A proline set in a loop of the urease accessory protein UreE marks the site considered here. Its ring offers a small nonpolar surface, accompanied by an isoleucine and a leucine on nearby strands and by several charged side chains. The binder is a helical minibinder of 63 residues. All structures and outcomes described here come from computational prediction of the interface, and none has been tested by experiment.

Target sequence: MALNLTDRLPPDTSSPVQFTLSLTAEERTRSRHYFETDEGQGVYLRLPRGIVLRHGELLRSEDGKTLVRVLAKPEPVMTVTAPTALDLLRTAYHLGNRHVALEVTESYLRLSPDPVLKTMLEQLGVQVTETIAPFEPEAGAYGHRHTHSKPGDPKSEKDSAHHSHHPHG

Starting binder sequence: SRAELMRLARKLKRVTTRREMRRLKRELERVLARAERGGGSEANRAKMRALRAMIANLRRRLQ

Backbone model:
């Protein structure tokens, strides 16, 4: 019998938990979805749309009796480094302009593997390392990579550049 | 070596039982021990970091 998880709580390593839920970055964007915990317990996430789960956050069941800790599962990534902070900033700008889900830090950027983006990054003169690591892209606009509509959706605002590759929107 | 890391990451993605997790953790620990004997190159250090991240994930799941 699956548990309904309805509350999201800040990280707290001192709280005892009954289950862990180890998820990739993409899976952590699914705020209304079925998963199995690491212990085999079925759970339904019933959280508000648009939230993105972070490593260490707690989920609480509807009856308040069960806590589940979210873990960022190590996954294939590209880690980007550069000789200067400015090179790294410019790289982040170019990747953001392409709507890439990006983890941003003072010393590196991280993104999902993509051979086309790898080639582009190498042409910019930055270093790209393919490896396995937890991946926590910036929250917000890139957390919803799934398109809910196709180009030309009548409900789209004039700001269709939000989901469009067209320069004029 | 990169192929080895990707193979291990695919196993990490697939494991669903505690028995599978314990088996994979032991495999990762053996690979890490070999890498620790292999020297201090940057490539080897990156490999060790990836292995430690996967082991840490399984350790937390098995608690």
């Amino acid at each position: 019998m699956a548990l309904n998880l309805t509350d999201r709580l800040p990280p707290d390593t001192s709280s005892p938990v009954q289950f862990t839920l180890s998820l990739t970055a993409e899976e952590r964007t699914r705020s209304r979805h079925y998963f199995e915990t690491d212990e085999g317990q079925g759970v339904y996430l019933r959280l508000p749309r648009g939230i993105v789960l972070r490593h260490g956050e707690l989920l609480r069941s509807e009856d308040g009796k069960t806590l589940v800790r979210v873990l960022a599962k190590p996954e294939p990534v590209m880690t980007v480094t550069a000789p200067t902070a400015l090179d790294l900033l410019r790289t982040a700008y170019h990747l953001g302009n392409r709507h890439v889900a990006l983890e941003v830090t003072e010393s590196y950027l991280r993104l999902s593997p993509d051979p086309v983006l790898k080639t582009m990054l190498e042409q910019l003169g930055v270093q790209v390392t393919e490896t396995i690591a937890p991946f926590e892209p910036e929250a917000g606009a890139y957390g919803h990579r799934h398109t809910h509509s196709k180009p030309g959706d009548p409900k789209s605002e004039k700001d269709s550049a939000h989901h469009s590759h067209h320069p004029h929107g | 070596s990169r192929a080895e890391l990707m193979r291990l990451a695919r196993k990490l993605k697939r494991v669903t039982t505690r028995r599978e997790m314990r088996r994979l953790k032991r495999e990762l620990e053996r690979v890490l021990a070999r890498a620790e004997r292999g020297g201090g190159s940057e490539a080897n250090r990156a490999k060790m970091r990836a292995l430690r991240a996967m082991i840490a994930n399984l350790r937390r799941r098995l608690q």

The starting binder meets the target with helices 1 and 3. On helix 1, R2 forms a salt bridge with target E130, M6 touches target P76, A9 rests on target I132, and L12 lies against target K73 and the loop proline, P74. On helix 3, A50 contacts target I132, M54 spans target P74 and I132, and N57 touches the proline while hydrogen bonding to target S22. Further along, R60 leans on target L71, and R61 lies against target S22 and pairs with target D38.

Each candidate is built on, and compared with, the best design so far, called the template. Substitutions always refer to the binder.

## Candidate 1: R60E

R60E is computed to be strongly favorable, and the candidate becomes the template. Glutamate rests against target L71 just as arginine did, so direct contacts do not explain the gain. Target R69 and H55 lie nearby, and a negative charge may suit their surroundings better than a positive one.

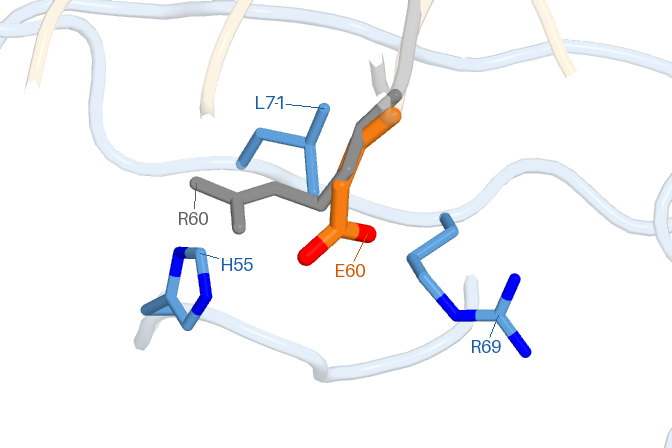
R60E beside target H55, R69 and L71, with the old side chain in gray, the new one in orange and target residues in blue. In every panel, a dashed line is a polar contact in that particular model; the text goes by what most predictions agree on, which may be fewer bonds.

## Candidate 2: M54R

Arginine in place of M54 is computed to be strongly unfavorable. Methionine bridges target P74 and I132, whereas the variant cannot be placed on the target with confidence. The likely cost is that of forcing a charged group, which needs water or a polar partner, between nonpolar side chains.

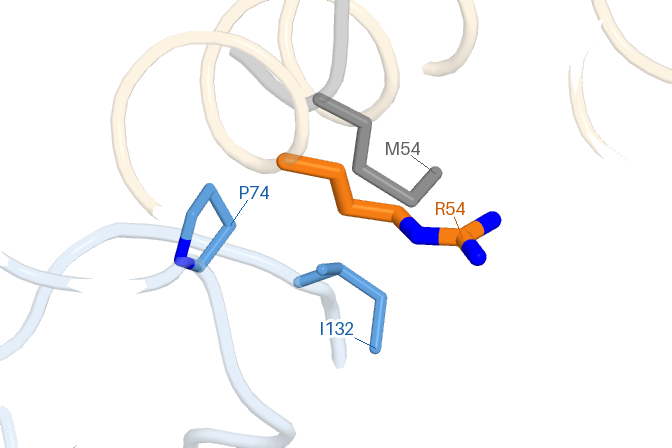
M54R, laid onto the template's pose, with target P74 and I132.

## Candidate 3: R61Q

The effect of R61Q is computed to be highly unfavorable. Arginine supplies the salt bridge to target D38 and a contact with target S22, and with glutamine no reliable binding mode emerges. Glutamine is shorter and neutral, which suggests that this position depends on charge, reach or both.

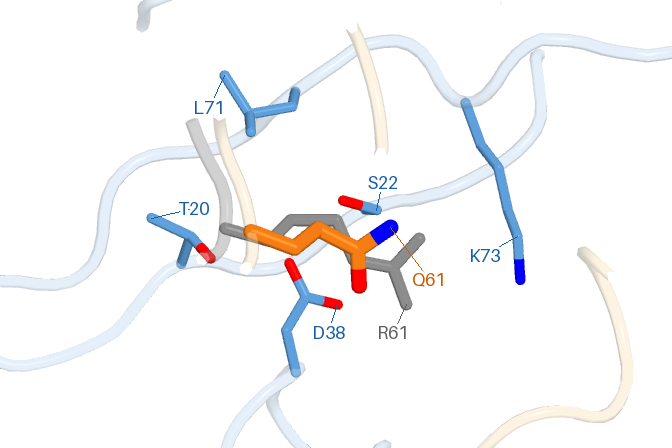
R61Q among target T20, S22, D38, L71 and K73.

## Candidate 4: N57F

With N57F, the change is computed to be strongly unfavorable. Asparagine hydrogen bonds to target S22 while fitting against target P74, but the phenylalanine variant has no well-defined position on the target. The ring cannot supply that hydrogen bond and is probably too bulky for the space.

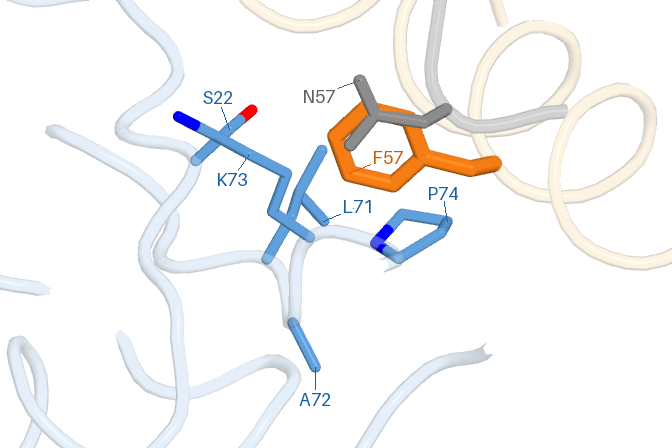
N57F with target S22 and L71 through P74.

## Candidate 5: K47M/N57H

Together, K47M and N57H are computed to be unfavorable. Binder position 47 makes no lasting target contact with either side chain. Histidine at 57 retains the bond to target S22 and the contact with P74, and also reaches target L71. Elsewhere, binder L5 meets target I132 and binder E60 hydrogen bonds to target H55, while binder M6 leaves target P76. This pair alone cannot show which substitution is responsible for the decline.

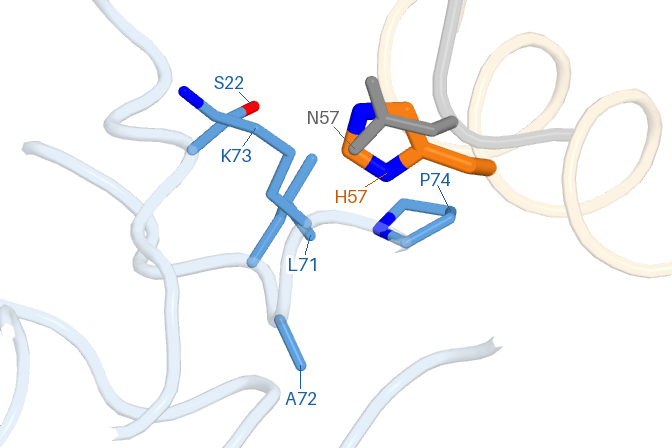
The N57H substitution of this pair, with target S22 and L71 through P74.

## Candidate 6: N57H

On its own, N57H is computed to be unfavorable, so histidine is enough to cause a loss without K47M. It again adds target L71 to the contacts with S22 and P74, as binder E60 gains its bond to target H55 and binder M6 loses target P76. The larger side chain may shift the binder's seating at a cost that the added contacts do not repay. The template keeps N57.

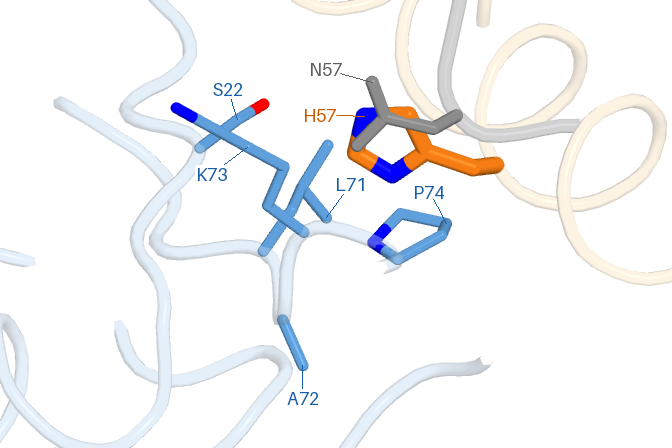
N57H alone, with target S22 and L71 through P74.

## Candidate 7: L12H/A50S

The combination L12H/A50S is computed to be favorable, and both substitutions pass into the template. Histidine at 12 touches target P74, as leucine does in the preceding template. Serine at 50 keeps alanine's contact with target I132 and adds a hydrogen bond to that residue's backbone. Binder K13 gains a backbone hydrogen bond with target K73, binder A53 takes over from M54 against target P74, and binder M6 parts from target P76.

A small hydroxyl group that satisfies a strand's backbone is a plausible source of the gain, but neither substitution is tested alone.

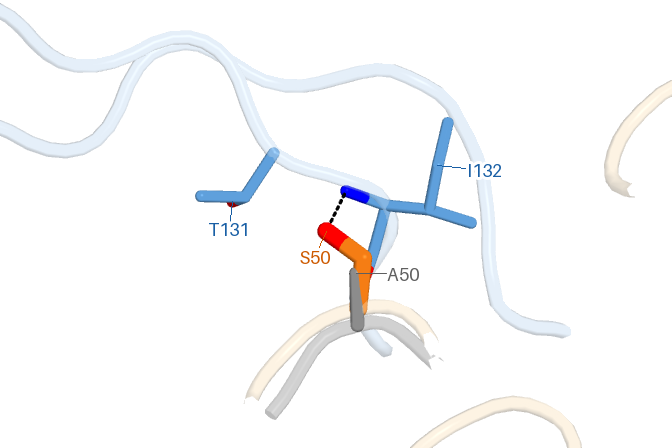
A50S with target T131 and I132.

## Candidate 8: R2E/H12Y

Pairing R2E with H12Y is computed to be strongly unfavorable. In the template, R2 pairs with target E130 and H12 touches target P74, but the variant yields no dependable complex. Glutamate at 2 would face a like charge, and tyrosine may crowd the loop. Either effect, or both, could account for the loss.

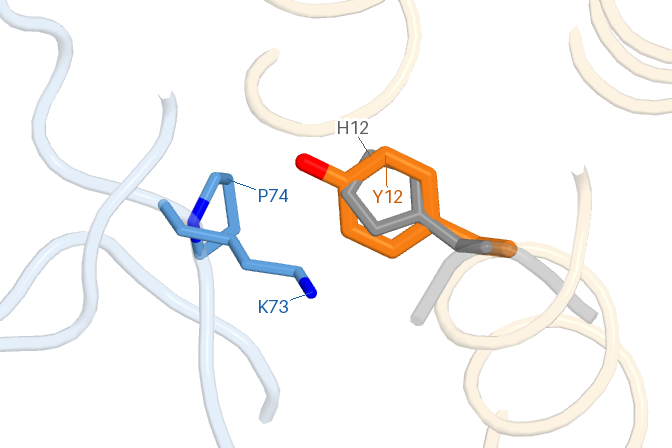
H12Y with target K73 and P74.

## Candidate 9: K13E

The charge reversal K13E is computed to be highly unfavorable. The template's link from K13 to target K73 is a backbone hydrogen bond, which by itself does not explain why the variant's placement becomes uncertain. Target E36, D38 and E39 lie close by, and this acidic stretch probably accommodates lysine while repelling glutamate.

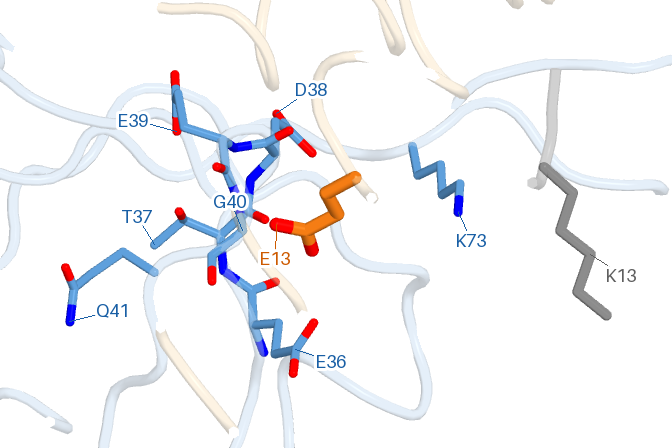
K13E, laid onto the template's pose, with target E36 through Q41 and K73.

## Candidate 10: N57M

N57M is computed to be unfavorable by a wide margin. No trustworthy arrangement replaces the one in which asparagine meets target S22 and P74. Methionine is flexible, but it is longer and lacks the amide, so the result fits a need for a compact hydrogen-bonding group.

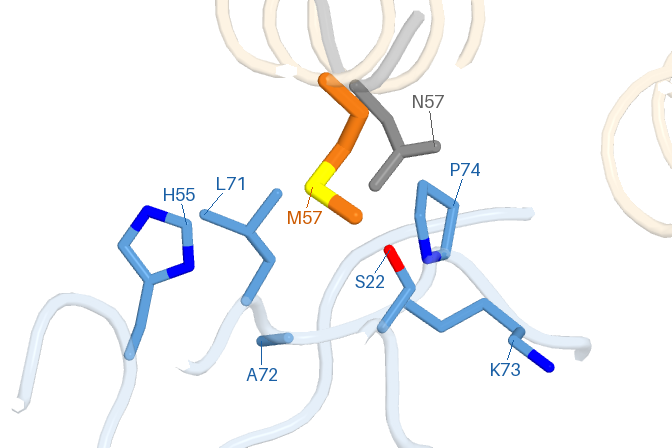
N57M with target S22, H55 and L71 through P74.

## Candidate 11: M21N/R49L

The double substitution M21N/R49L is computed to be about neutral and is not carried forward. On helix 2, M21 only grazes target D38, whereas asparagine hydrogen bonds to its backbone. Binder R49 skims target T129, T131 and I132, and leucine keeps only the faint contact with I132.

New hydrogen bonds join the backbones of binder T16 and target G40, binder E60 to target H55, and binder R61 to target S22. Meanwhile R61 loses its packing against that serine, and binder K13 loses its bond to target K73. The gains and losses may simply cancel.

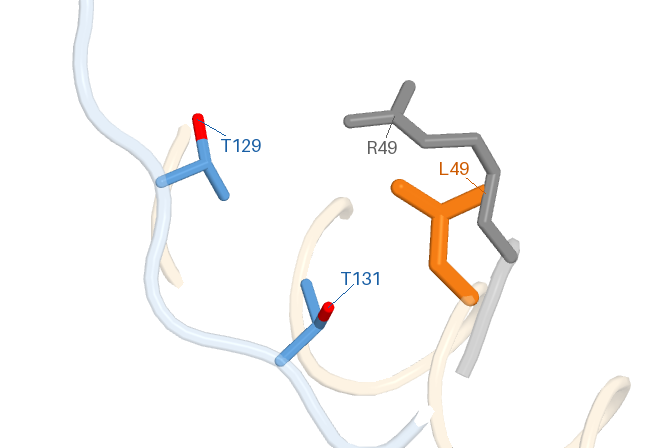
R49L with target T129 and T131.

## Candidate 12: K13Y/A53R

Introducing K13Y/A53R is computed to be strongly unfavorable. The template links K13 to target K73 and seats A53 on target P74, while the variant has no convincing fit. Tyrosine removes a positive charge near the acidic loop, and arginine puts a long, charged chain where a methyl group meets the proline. Their separate effects cannot be resolved here.

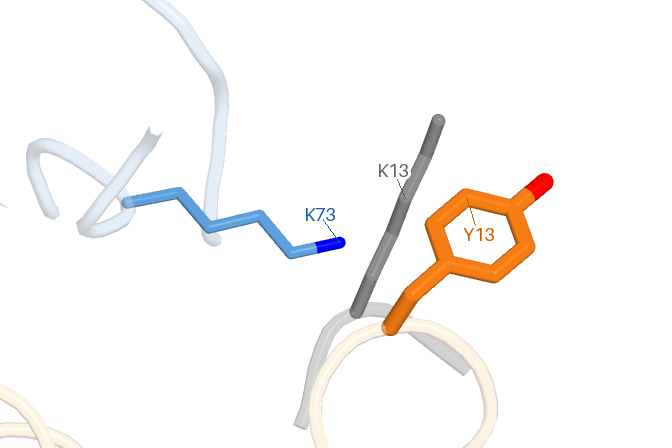
K13Y, laid onto the template's pose, with target K73.

## Candidate 13: A53L

Leucine in place of A53 is computed to be highly unfavorable. Alanine sits directly against target P74, and its enlargement leaves the complex poorly defined. Since leucine is also nonpolar, size is the likelier problem, a reading consistent with the candidate that carries A53R.

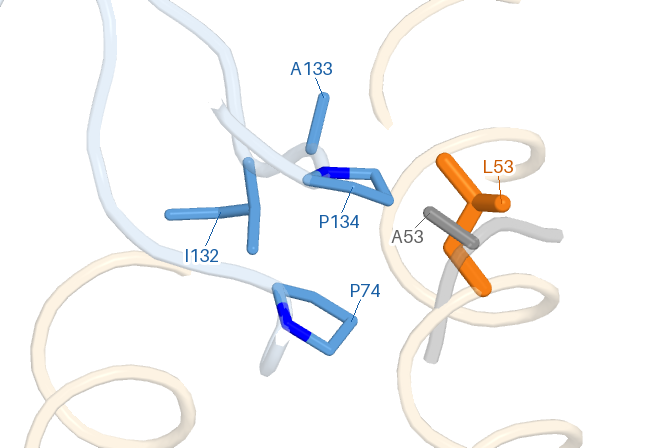
A53L with target P74, I132, A133 and P134.

## Candidate 14: A9I

A9I is computed to be strongly unfavorable. Isoleucine still touches target I132, but binder M54 loses its contact with that residue. The salt bridge from binder R2 to target E130 also disappears, as does the bond from binder K13 to target K73. The branched side chain seems to act as a wedge, preserving its own contact while displacing others.

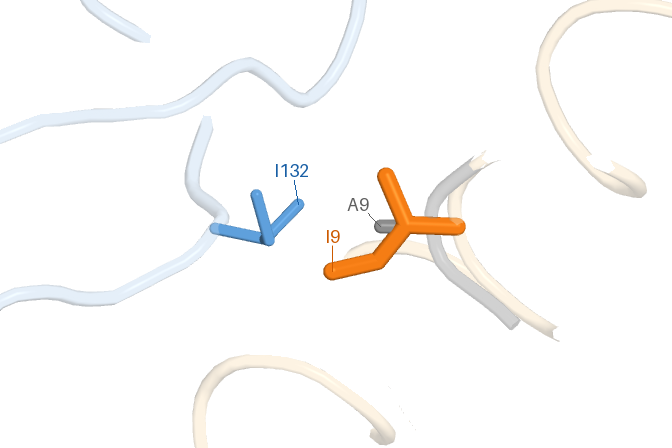
A9I with target I132.

## Candidate 15: E42T

The substitution E42T is computed to make little difference, and the template stays as it is. Glutamate only brushes target Q127 and T129, and threonine makes no persistent contact. This edge of the interface appears to contribute little.

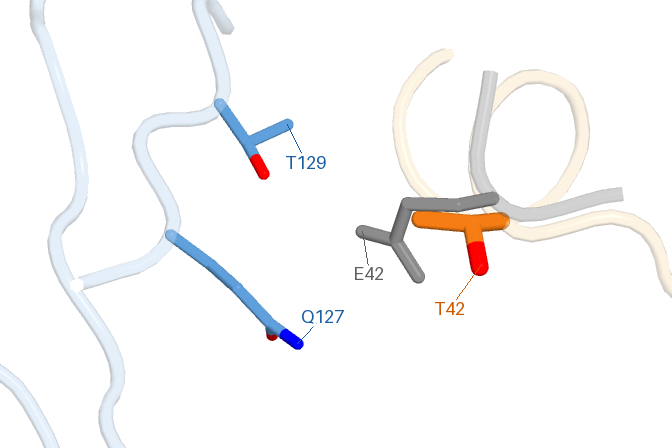
E42T with target Q127 and T129.

## Candidate 16: E60M

Exchanging E60 for methionine is computed to be strongly unfavorable. Glutamate lies against target L71, which might seem a natural partner for methionine, yet the variant finds no reliable placement. Glutamate thus outperforms both a positive and a nonpolar side chain, supporting the inference that its charge matters near target R69 and H55.

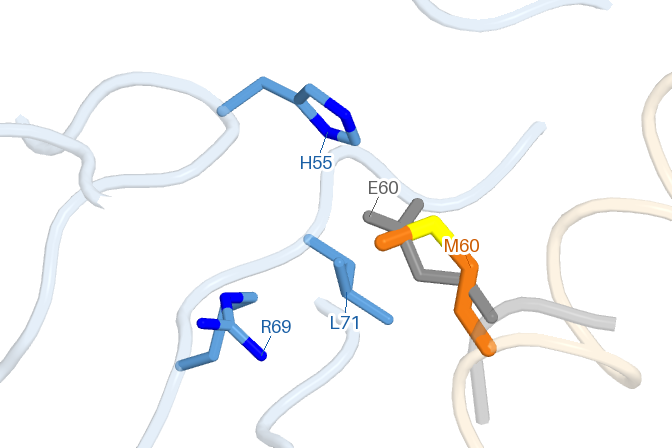
E60M with target H55, R69 and L71.

## Candidate 17: H12F

H12F is computed to be favorable, and phenylalanine joins the template. Histidine touches only target P74, whereas phenylalanine covers target K73 as well. A nonpolar aromatic face is well suited to a proline ring and the hydrocarbon portion of a lysine, which probably explains the gain. It also suggests that a six-membered ring is not in itself the obstacle in R2E/H12Y.

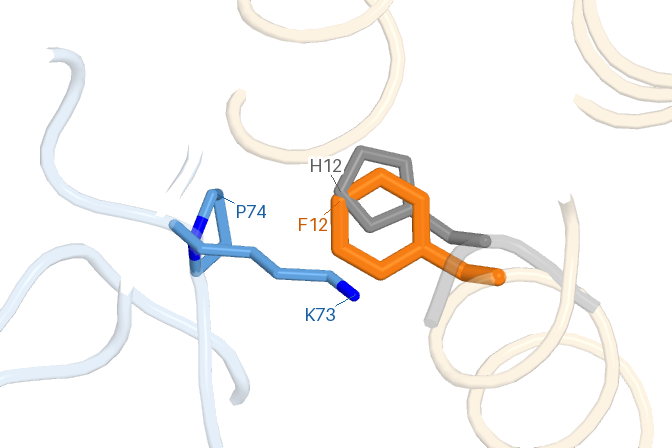
H12F with target K73 and P74.

## Candidate 18: A46S

Serine in place of A46 is computed to be essentially neutral and is not retained. Alanine makes glancing contact with target T129 and T131, and serine adds an equally light touch on target E130. Unlike serine at binder position 50, it gains no hydrogen bond to the strand.

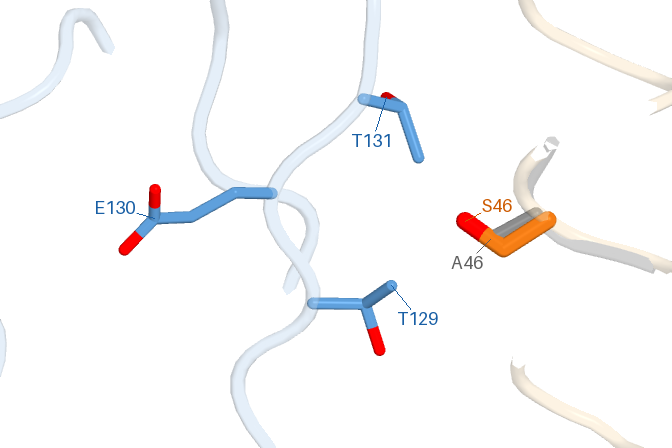
A46S with target T129, E130 and T131.

## Candidate 19: N57H

In the template that now carries F12 and S50, N57H is computed to be strongly unfavorable. Histidine keeps the bond to target S22 and the contact with P74 and extends to target L71 and K73, while binder R61 loses its packing against S22. The penalty is larger than before, perhaps because this interface has less freedom to adjust around the ring.

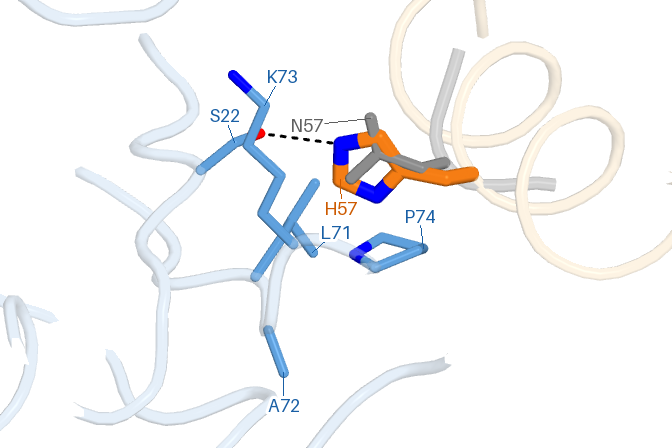
N57H with target S22, L71, A72, K73 and P74.

## The final design and the target's preferences

The best design is candidate 17, which differs from the start by L12F/A50S/R60E. It is computed to be far more favorable than the starting binder, and its interface is predicted with confidence.

Final binder sequence: SRAELMRLARKFKRVTTRREMRRLKRELERVLARAERGGGSEANRAKMRSLRAMIANLRERLQ

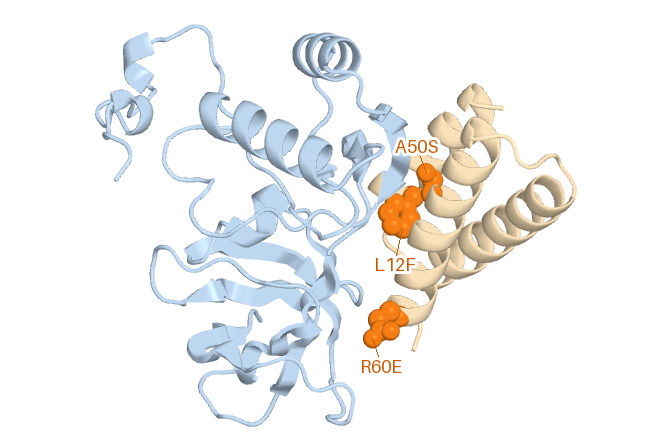
The whole final complex, with the target in pale blue, the binder in pale orange and the side chains that differ from the start as orange spheres.

The predictions favor a close, largely nonpolar fit over target P74 and I132. On the binder, this means phenylalanine at 12 against the proline loop, methionine at 54 against the isoleucine, and side chains as small as alanine at 9 and 53. Serine at 50 adds a hydrogen bond to the target backbone, although its benefit is seen only alongside another substitution.

Around that core, the predictions favor a compact amide at binder position 57 for target S22, arginine at 61 for target D38, and glutamate at 60 beside target L71. They also support keeping lysine at 13 near the acidic loop and, less certainly, arginine at 2 opposite target E130. Binder positions 21, 42, 46 and 49 tolerate the substitutions tried without benefiting from them. The changes to avoid are added bulk at 9, 53 or 57, a charged side chain such as arginine at 54, and loss or reversal of the charges at 13, 60 and 61.